Mutants of a minibinder against a carrier domain-containing protein

The target was a carrier domain-containing protein from Actinomycetes, possibly a single domain of it.

Target sequence: MSNSVTSASAASFADVVLALLVDKYEAPAETTSVDTDFESIGFDSLILVEVAVDLSRQYGVEVADDELQEAGTALGVAELLVAKGAAA

Starting binder: SPREELEELLEDLEIIFRAWAQKLSAIGDERLAKKKEEALAEARALLREAHSIVEYGEGDEETVEEVRRVSREARKAMRRMLRKIRKEAQ

Co-folded model of the target and the binder:
Amino acid sequence: MSNSVTSASAASFADVVLALLVDKYEAPAETTSVDTDFESIGFDSLILVEVAVDLSRQYGVEVADDELQEAGTALGVAELLVAKGAAA
Amino acid sequence: SPREELEELLEDLEIIFRAWAQKLSAIGDERLAKKKEEALAEARALLREAHSIVEYGEGDEETVEEVRRVSREARKAMRRMLRKIRKEAQ
């Protein structure tokens, strides 16, 4: 795992994103972590649209589903949120 | 404010509906045309229900909670319908 840009805020956001995927969108809790690829979970493309909507509202930033796809993991999404200036 | 939350809930539901409808339209299996039409009609009915609650409700926290519930149900239904139709198209 790269050590380049992960911060305390990113770690906190990654936990929130992971909880959202597990609790609301049924990612398998035992095998999903902050660095699990969304592709390996088998999420359909609509789920990423919904996650983008949820996160945009929660953090007051504009997030799109194609950005989540490119980020690829809950940790990648967390780093995206930090880069967009999200505040907890 | 409850009014701002209601506006946000409806905006978000509309965004998800449009994305869902685009993904449904992308399924190019003519055998499923009637099932796609029925799914679209059901999703529109759920959206109308959410809008109706906002229009005729008191605009208070109880109204917000009701719209949240209907929105969650609508989003779940749209996911389920799209997944089912995609599976039948394979």

All structures and changes in binding were computed, and none was measured at the bench.

Carrying D12W, the complex was predicted to be far less stable than with the starting binder, the first incumbent. On binder helix 1, D12 had rested against target V53 and R57 and formed a salt bridge with R57. Tryptophan removed the charge and added a bulky ring, either of which could have spoiled the fit. The mutant could not be placed reliably on the target.

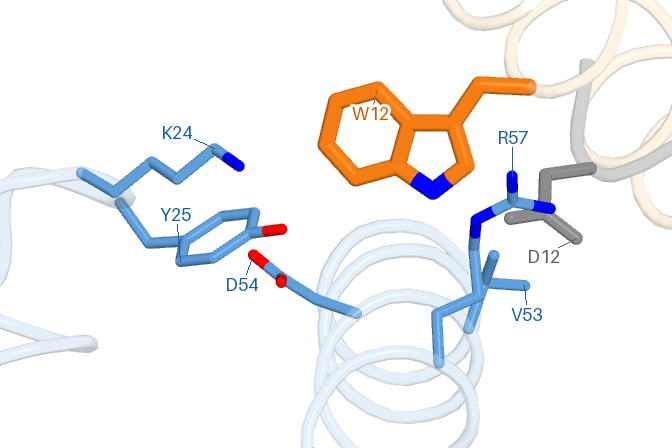
D12W, with the old side chain in gray, the new one in orange, and target K24, Y25, V53, D54 and R57 in blue. These views use one predicted model apiece and draw its polar contacts as dashes; some don't hold up in repeat predictions, and the text doesn't count them.

I16Y greatly weakened predicted binding. The incumbent's I16, one turn further along helix 1, lay against target E50 and V53. With tyrosine there, no dependable bound arrangement emerged, perhaps because the long aromatic side chain needed more room than this spot offered.

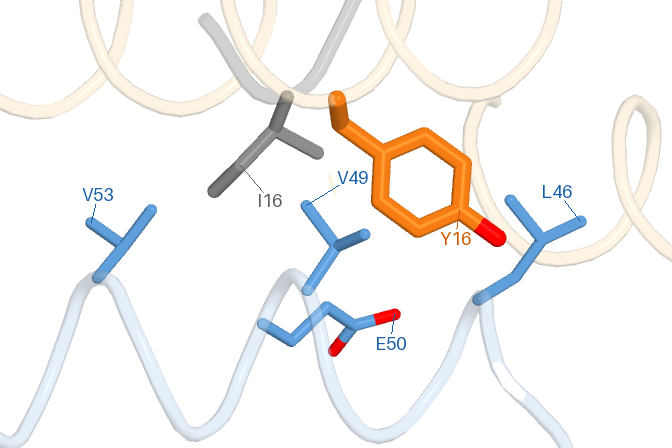
I16Y beside target L46, V49, E50 and V53.

In the I16S mutant, the modelled association was far weaker than in the incumbent, and the binder's placement was again uncertain. Serine is small and polar, so it probably could not cover target E50 and V53 as isoleucine had. Together with tyrosine, this suggested a need for a nonpolar side chain of moderate size.

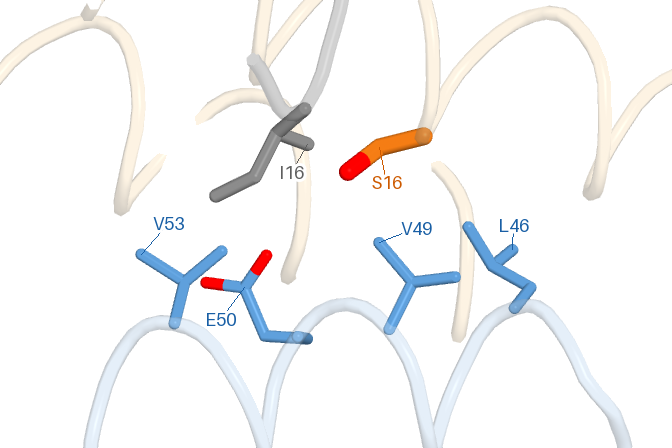
I16S with target L46, V49, E50 and V53.

Introduced into the incumbent, R75K produced a loss in predicted binding. From binder helix 3, R75 had made salt bridges to target E50 and D54 and a hydrogen bond to target Y25. Lysine lost these bonds and merely leaned on E50, while staying near the like charge of target K24. Binder R79 also lost contact with Y25. Positive charge alone seemed insufficient, probably because arginine's broad guanidinium group can engage several partners at once.

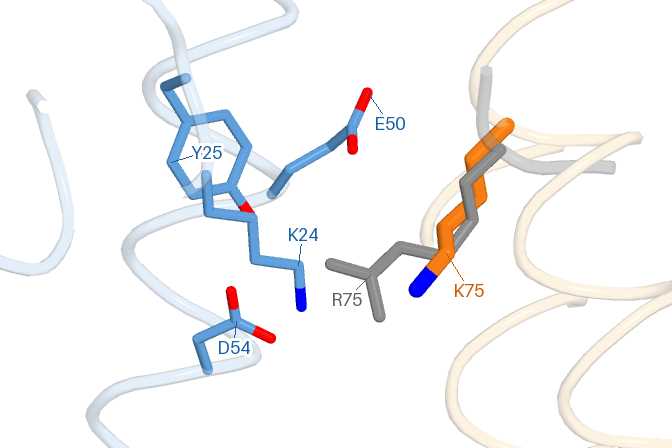
R75K among target K24, Y25, E50 and D54.

Mutant E8Q came out as likely on par with the incumbent in predicted binding. Glutamine at this helix 1 position still lay against target R57 but gave up the salt bridge, and binder E11 lost its own bridge to R57 too. These pairings appeared dispensable, possibly because binder D12 still paired with that arginine. The incumbent kept E8.

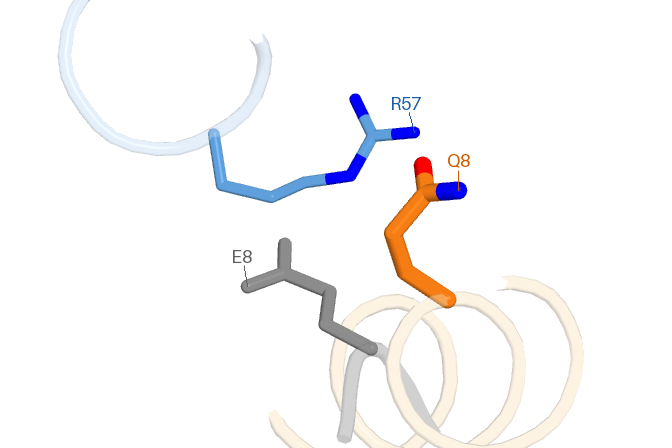
E8Q next to target R57.

With K23D, the modelled complex appeared more stable than the incumbent's. On helix 1, K23 had hydrogen-bonded to target S45 and pressed against target S45 and L46, whereas aspartate kept only the hydrogen bond. A short, negative side chain may suit this spot because S45 lies at the start of a target helix, where backbone amides tend to favor such groups. K23D was carried forward.

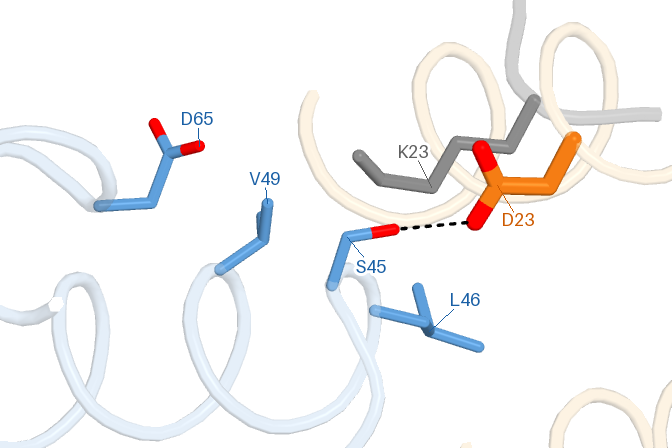
K23D with target S45, L46, V49 and D65.

L82E sharply weakened computed binding relative to the new incumbent and left no trustworthy model of the complex. On binder helix 3, L82 had made a hydrophobic contact with target L46. Glutamate would have set a charge against that nonpolar side chain, presumably at a high cost in lost hydration.

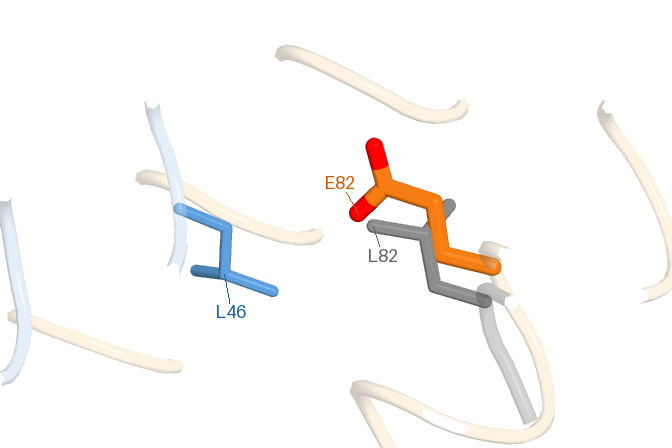
L82E beside target L46.

In the R75M mutant, predicted binding was much weaker than in the incumbent, and no reliable binding geometry was found. Methionine is long and flexible but uncharged, so it could not reproduce the salt bridges from binder R75 to target E50 and D54. The arginine appeared to matter for its polar tip more than for its reach alone.

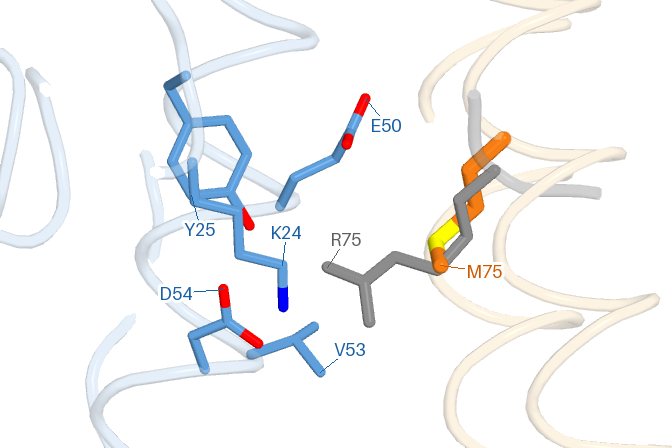
R75M among target K24, Y25, E50, V53 and D54.

Made together in the incumbent, D12Q+R75N produced a large loss in predicted binding, with no clear placement of the binder. Neutral amides replaced both the helix 1 partner of target R57 and the helix 3 partner of target E50 and D54. Lost charge pairing was a plausible cause, although the two mutations could not be weighed separately.

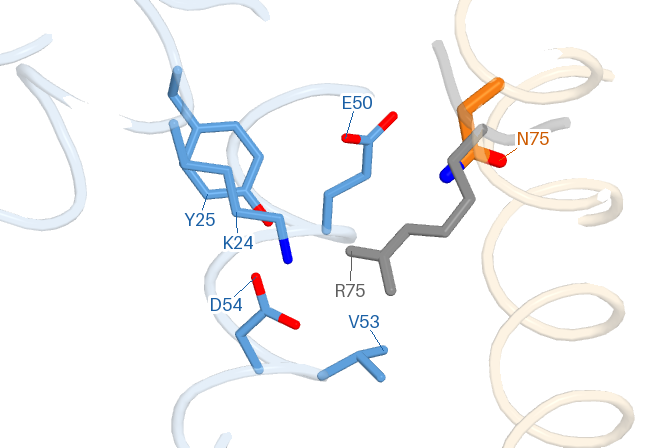
R75N, from D12Q+R75N, with target K24, Y25, E50, V53 and D54.

For W20F+H51E, the prediction was a binder likely tighter than the incumbent. Phenylalanine on helix 1 kept the contact that tryptophan had made with target L46, and binder D23 gained a hydrogen bond to the L46 backbone. Position 51, on binder helix 2, had no persistent target contact before or after. The smaller ring may have let D23 settle closer, but neither mutation was tested alone. Both were carried forward.

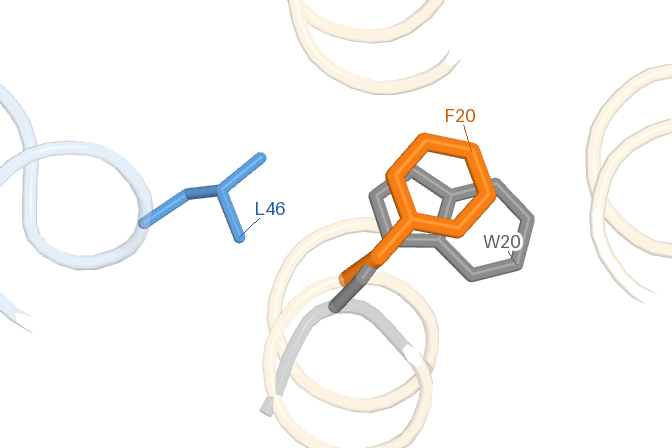
W20F, from W20F+H51E, beside target L46.

Carrying R72E, the complex was predicted to be more stable than with the incumbent. R72 on binder helix 3 had made no lasting contact with the target, while glutamate formed a salt bridge with target K24. It also sat near the like charge of target D54, but the new pairing apparently outweighed that repulsion. R72E joined the incumbent.

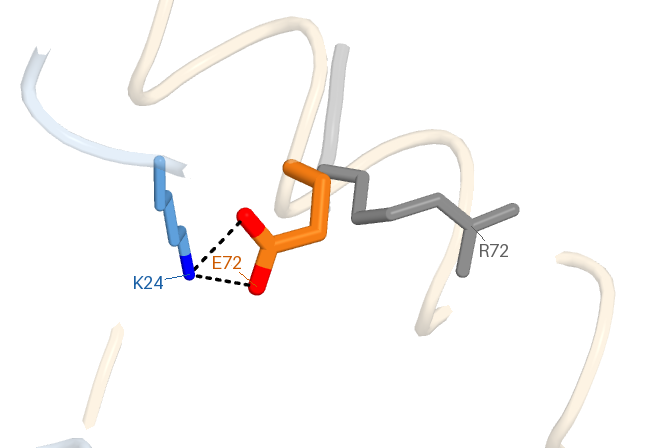
R72E next to target K24.

R75W weakened predicted binding by a wide margin. Tryptophan lay across target E50, V53 and D54, without arginine's salt bridges or its hydrogen bond to target Y25. Binder E72 lost its bridge to target K24, binder I16 traded target V53 for V49, and binder R79 picked up target I47. The added surface contact seemed a poor substitute for the polar network.

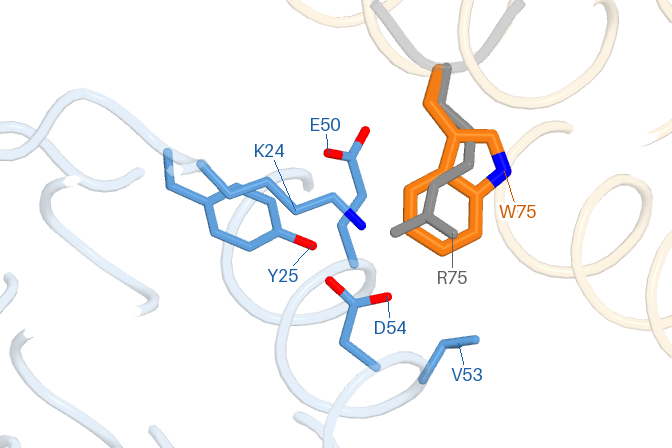
R75W among target K24, Y25, E50, V53 and D54.

In the I16V mutant, the computed association was about as strong as in the incumbent. Valine still touched target E50 but no longer reached target V53, and binder R75 gained a hydrogen bond to the E50 backbone. Unlike tyrosine or serine, valine preserved a branched aliphatic side chain, which probably explained the tolerance. The incumbent kept I16.

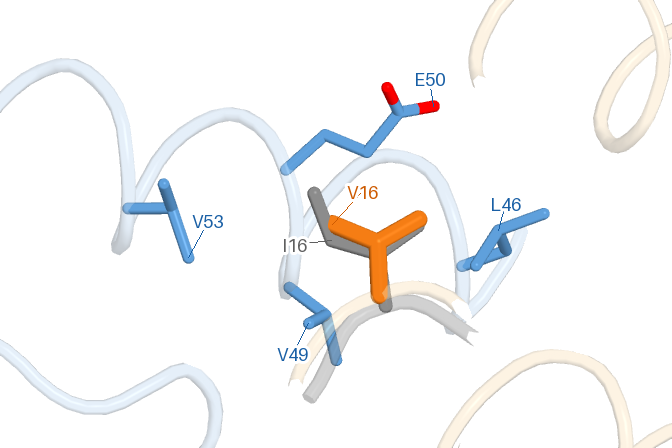
I16V with target L46, V49, E50 and V53.

Introduced into the incumbent, R75E+R83V produced a steep loss in modelled binding. Both sites were on binder helix 3. E75 put a negative charge near target E50, where arginine had formed a salt bridge, and V83 gave up only a glancing contact with target E26. Binder R79 gained target I47, but binder I16, D23 and E72 lost their links to target V53, the L46 backbone and K24, respectively. Repulsion at position 75 seemed the likelier cause, although it was not isolated.

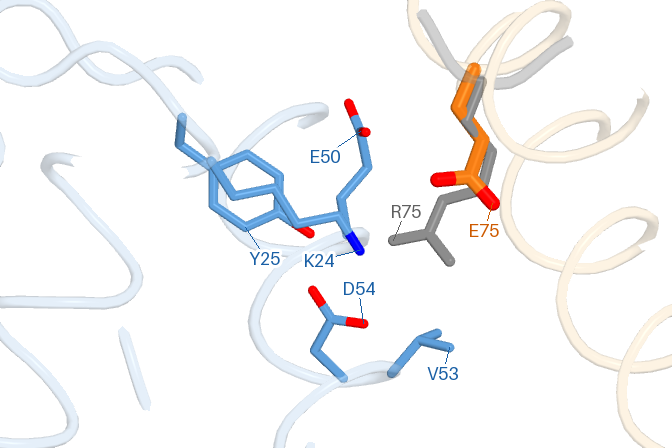
R75E, from R75E+R83V, with target K24, Y25, E50, V53 and D54.

Mutant A19R+S71K was predicted to bind far more loosely than the incumbent. On helix 1, the small A19 had sat against target V49, whereas arginine reached target S45 and L46 and formed a salt bridge with target D65. On helix 3, position 71 went from no steady contact to a salt bridge with target E50. Binder I15, R75 and K76 also gained contacts, with target V53, I47 and E26, respectively. However, binder D12 no longer nestled against target V53 and R57, and binder I16 left V53. The longer side chains may have displaced helix 1, at a cost the new salt bridges did not repay, but neither could be blamed individually.

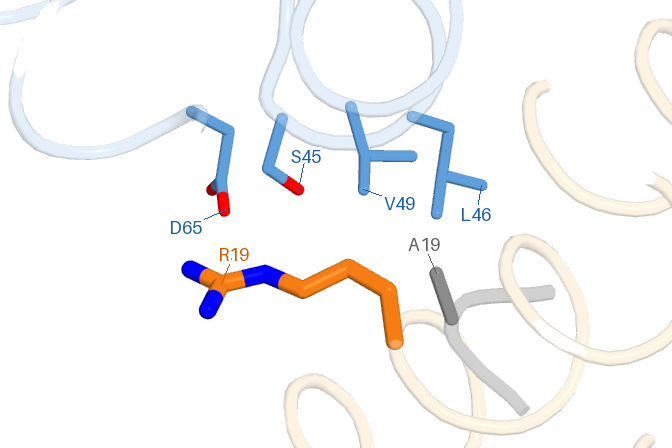
A19R, from A19R+S71K, with target S45, L46, V49 and D65.

With S25E+K84R, the modelled complex appeared about as stable as the incumbent's. Neither position 25 on binder helix 1 nor position 84 on helix 3 held a steady target contact before or after, consistent with the lack of effect. The pair was not adopted.

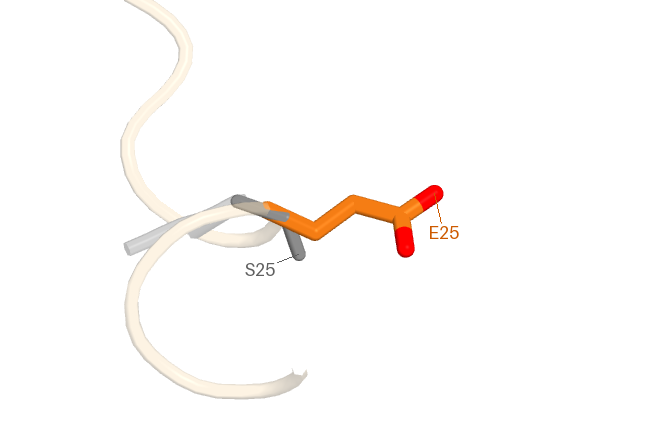
S25E, from S25E+K84R, with no target residue close enough to be drawn.

The best design overall carried W20F+K23D+H51E+R72E. It was predicted to bind far better than the starting binder, and its interface was modelled with confidence.

Final binder: SPREELEELLEDLEIIFRAFAQDLSAIGDERLAKKKEEALAEARALLREAESIVEYGEGDEETVEEVRRVSEEARKAMRRMLRKIRKEAQ

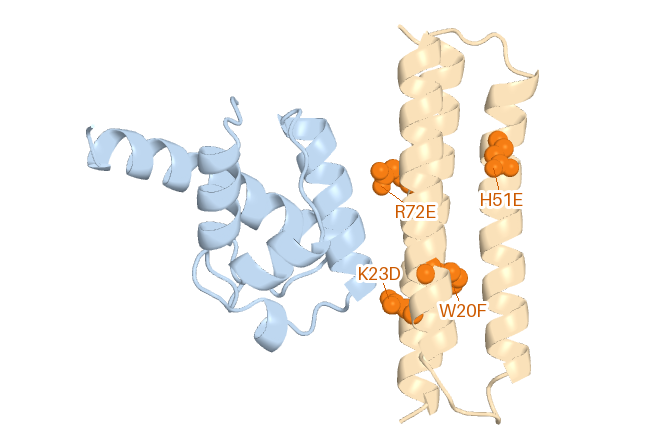
The whole final complex, with the target in pale blue, the binder in pale orange and the side chains that differ from the start as orange spheres.

The predictions favored a binder that met the target with helices 1 and 3 and matched its charges locally. The clearest preference was for arginine at binder position 75, bonded to target Y25, E50 and D54, where even lysine fell short. Binder R79 also engaged Y25 and E50, and binder R86 paired with target D44 in the final model, though neither arginine was mutated. Acidic side chains suited binder position 12 opposite target R57, position 72 opposite target K24, and position 23 beside target S45 and the L46 backbone. The salt bridges from binder E8 and E11 seemed to matter less.

For the nonpolar contacts, the predictions favored isoleucine or valine at binder position 16, near target E50 and V53, and leucine at 82 against target L46. The best design also set phenylalanine at 20 against L46 and kept alanine at 19 against target V49, although both sites were varied only in double mutants. The predictions argued against replacing binder R75, placing large rings at 12 or 16, or putting serine at 16 or glutamate at 82. They also disfavored extra salt bridges when these came with the loss of helix 1's existing contacts on target V53 and R57.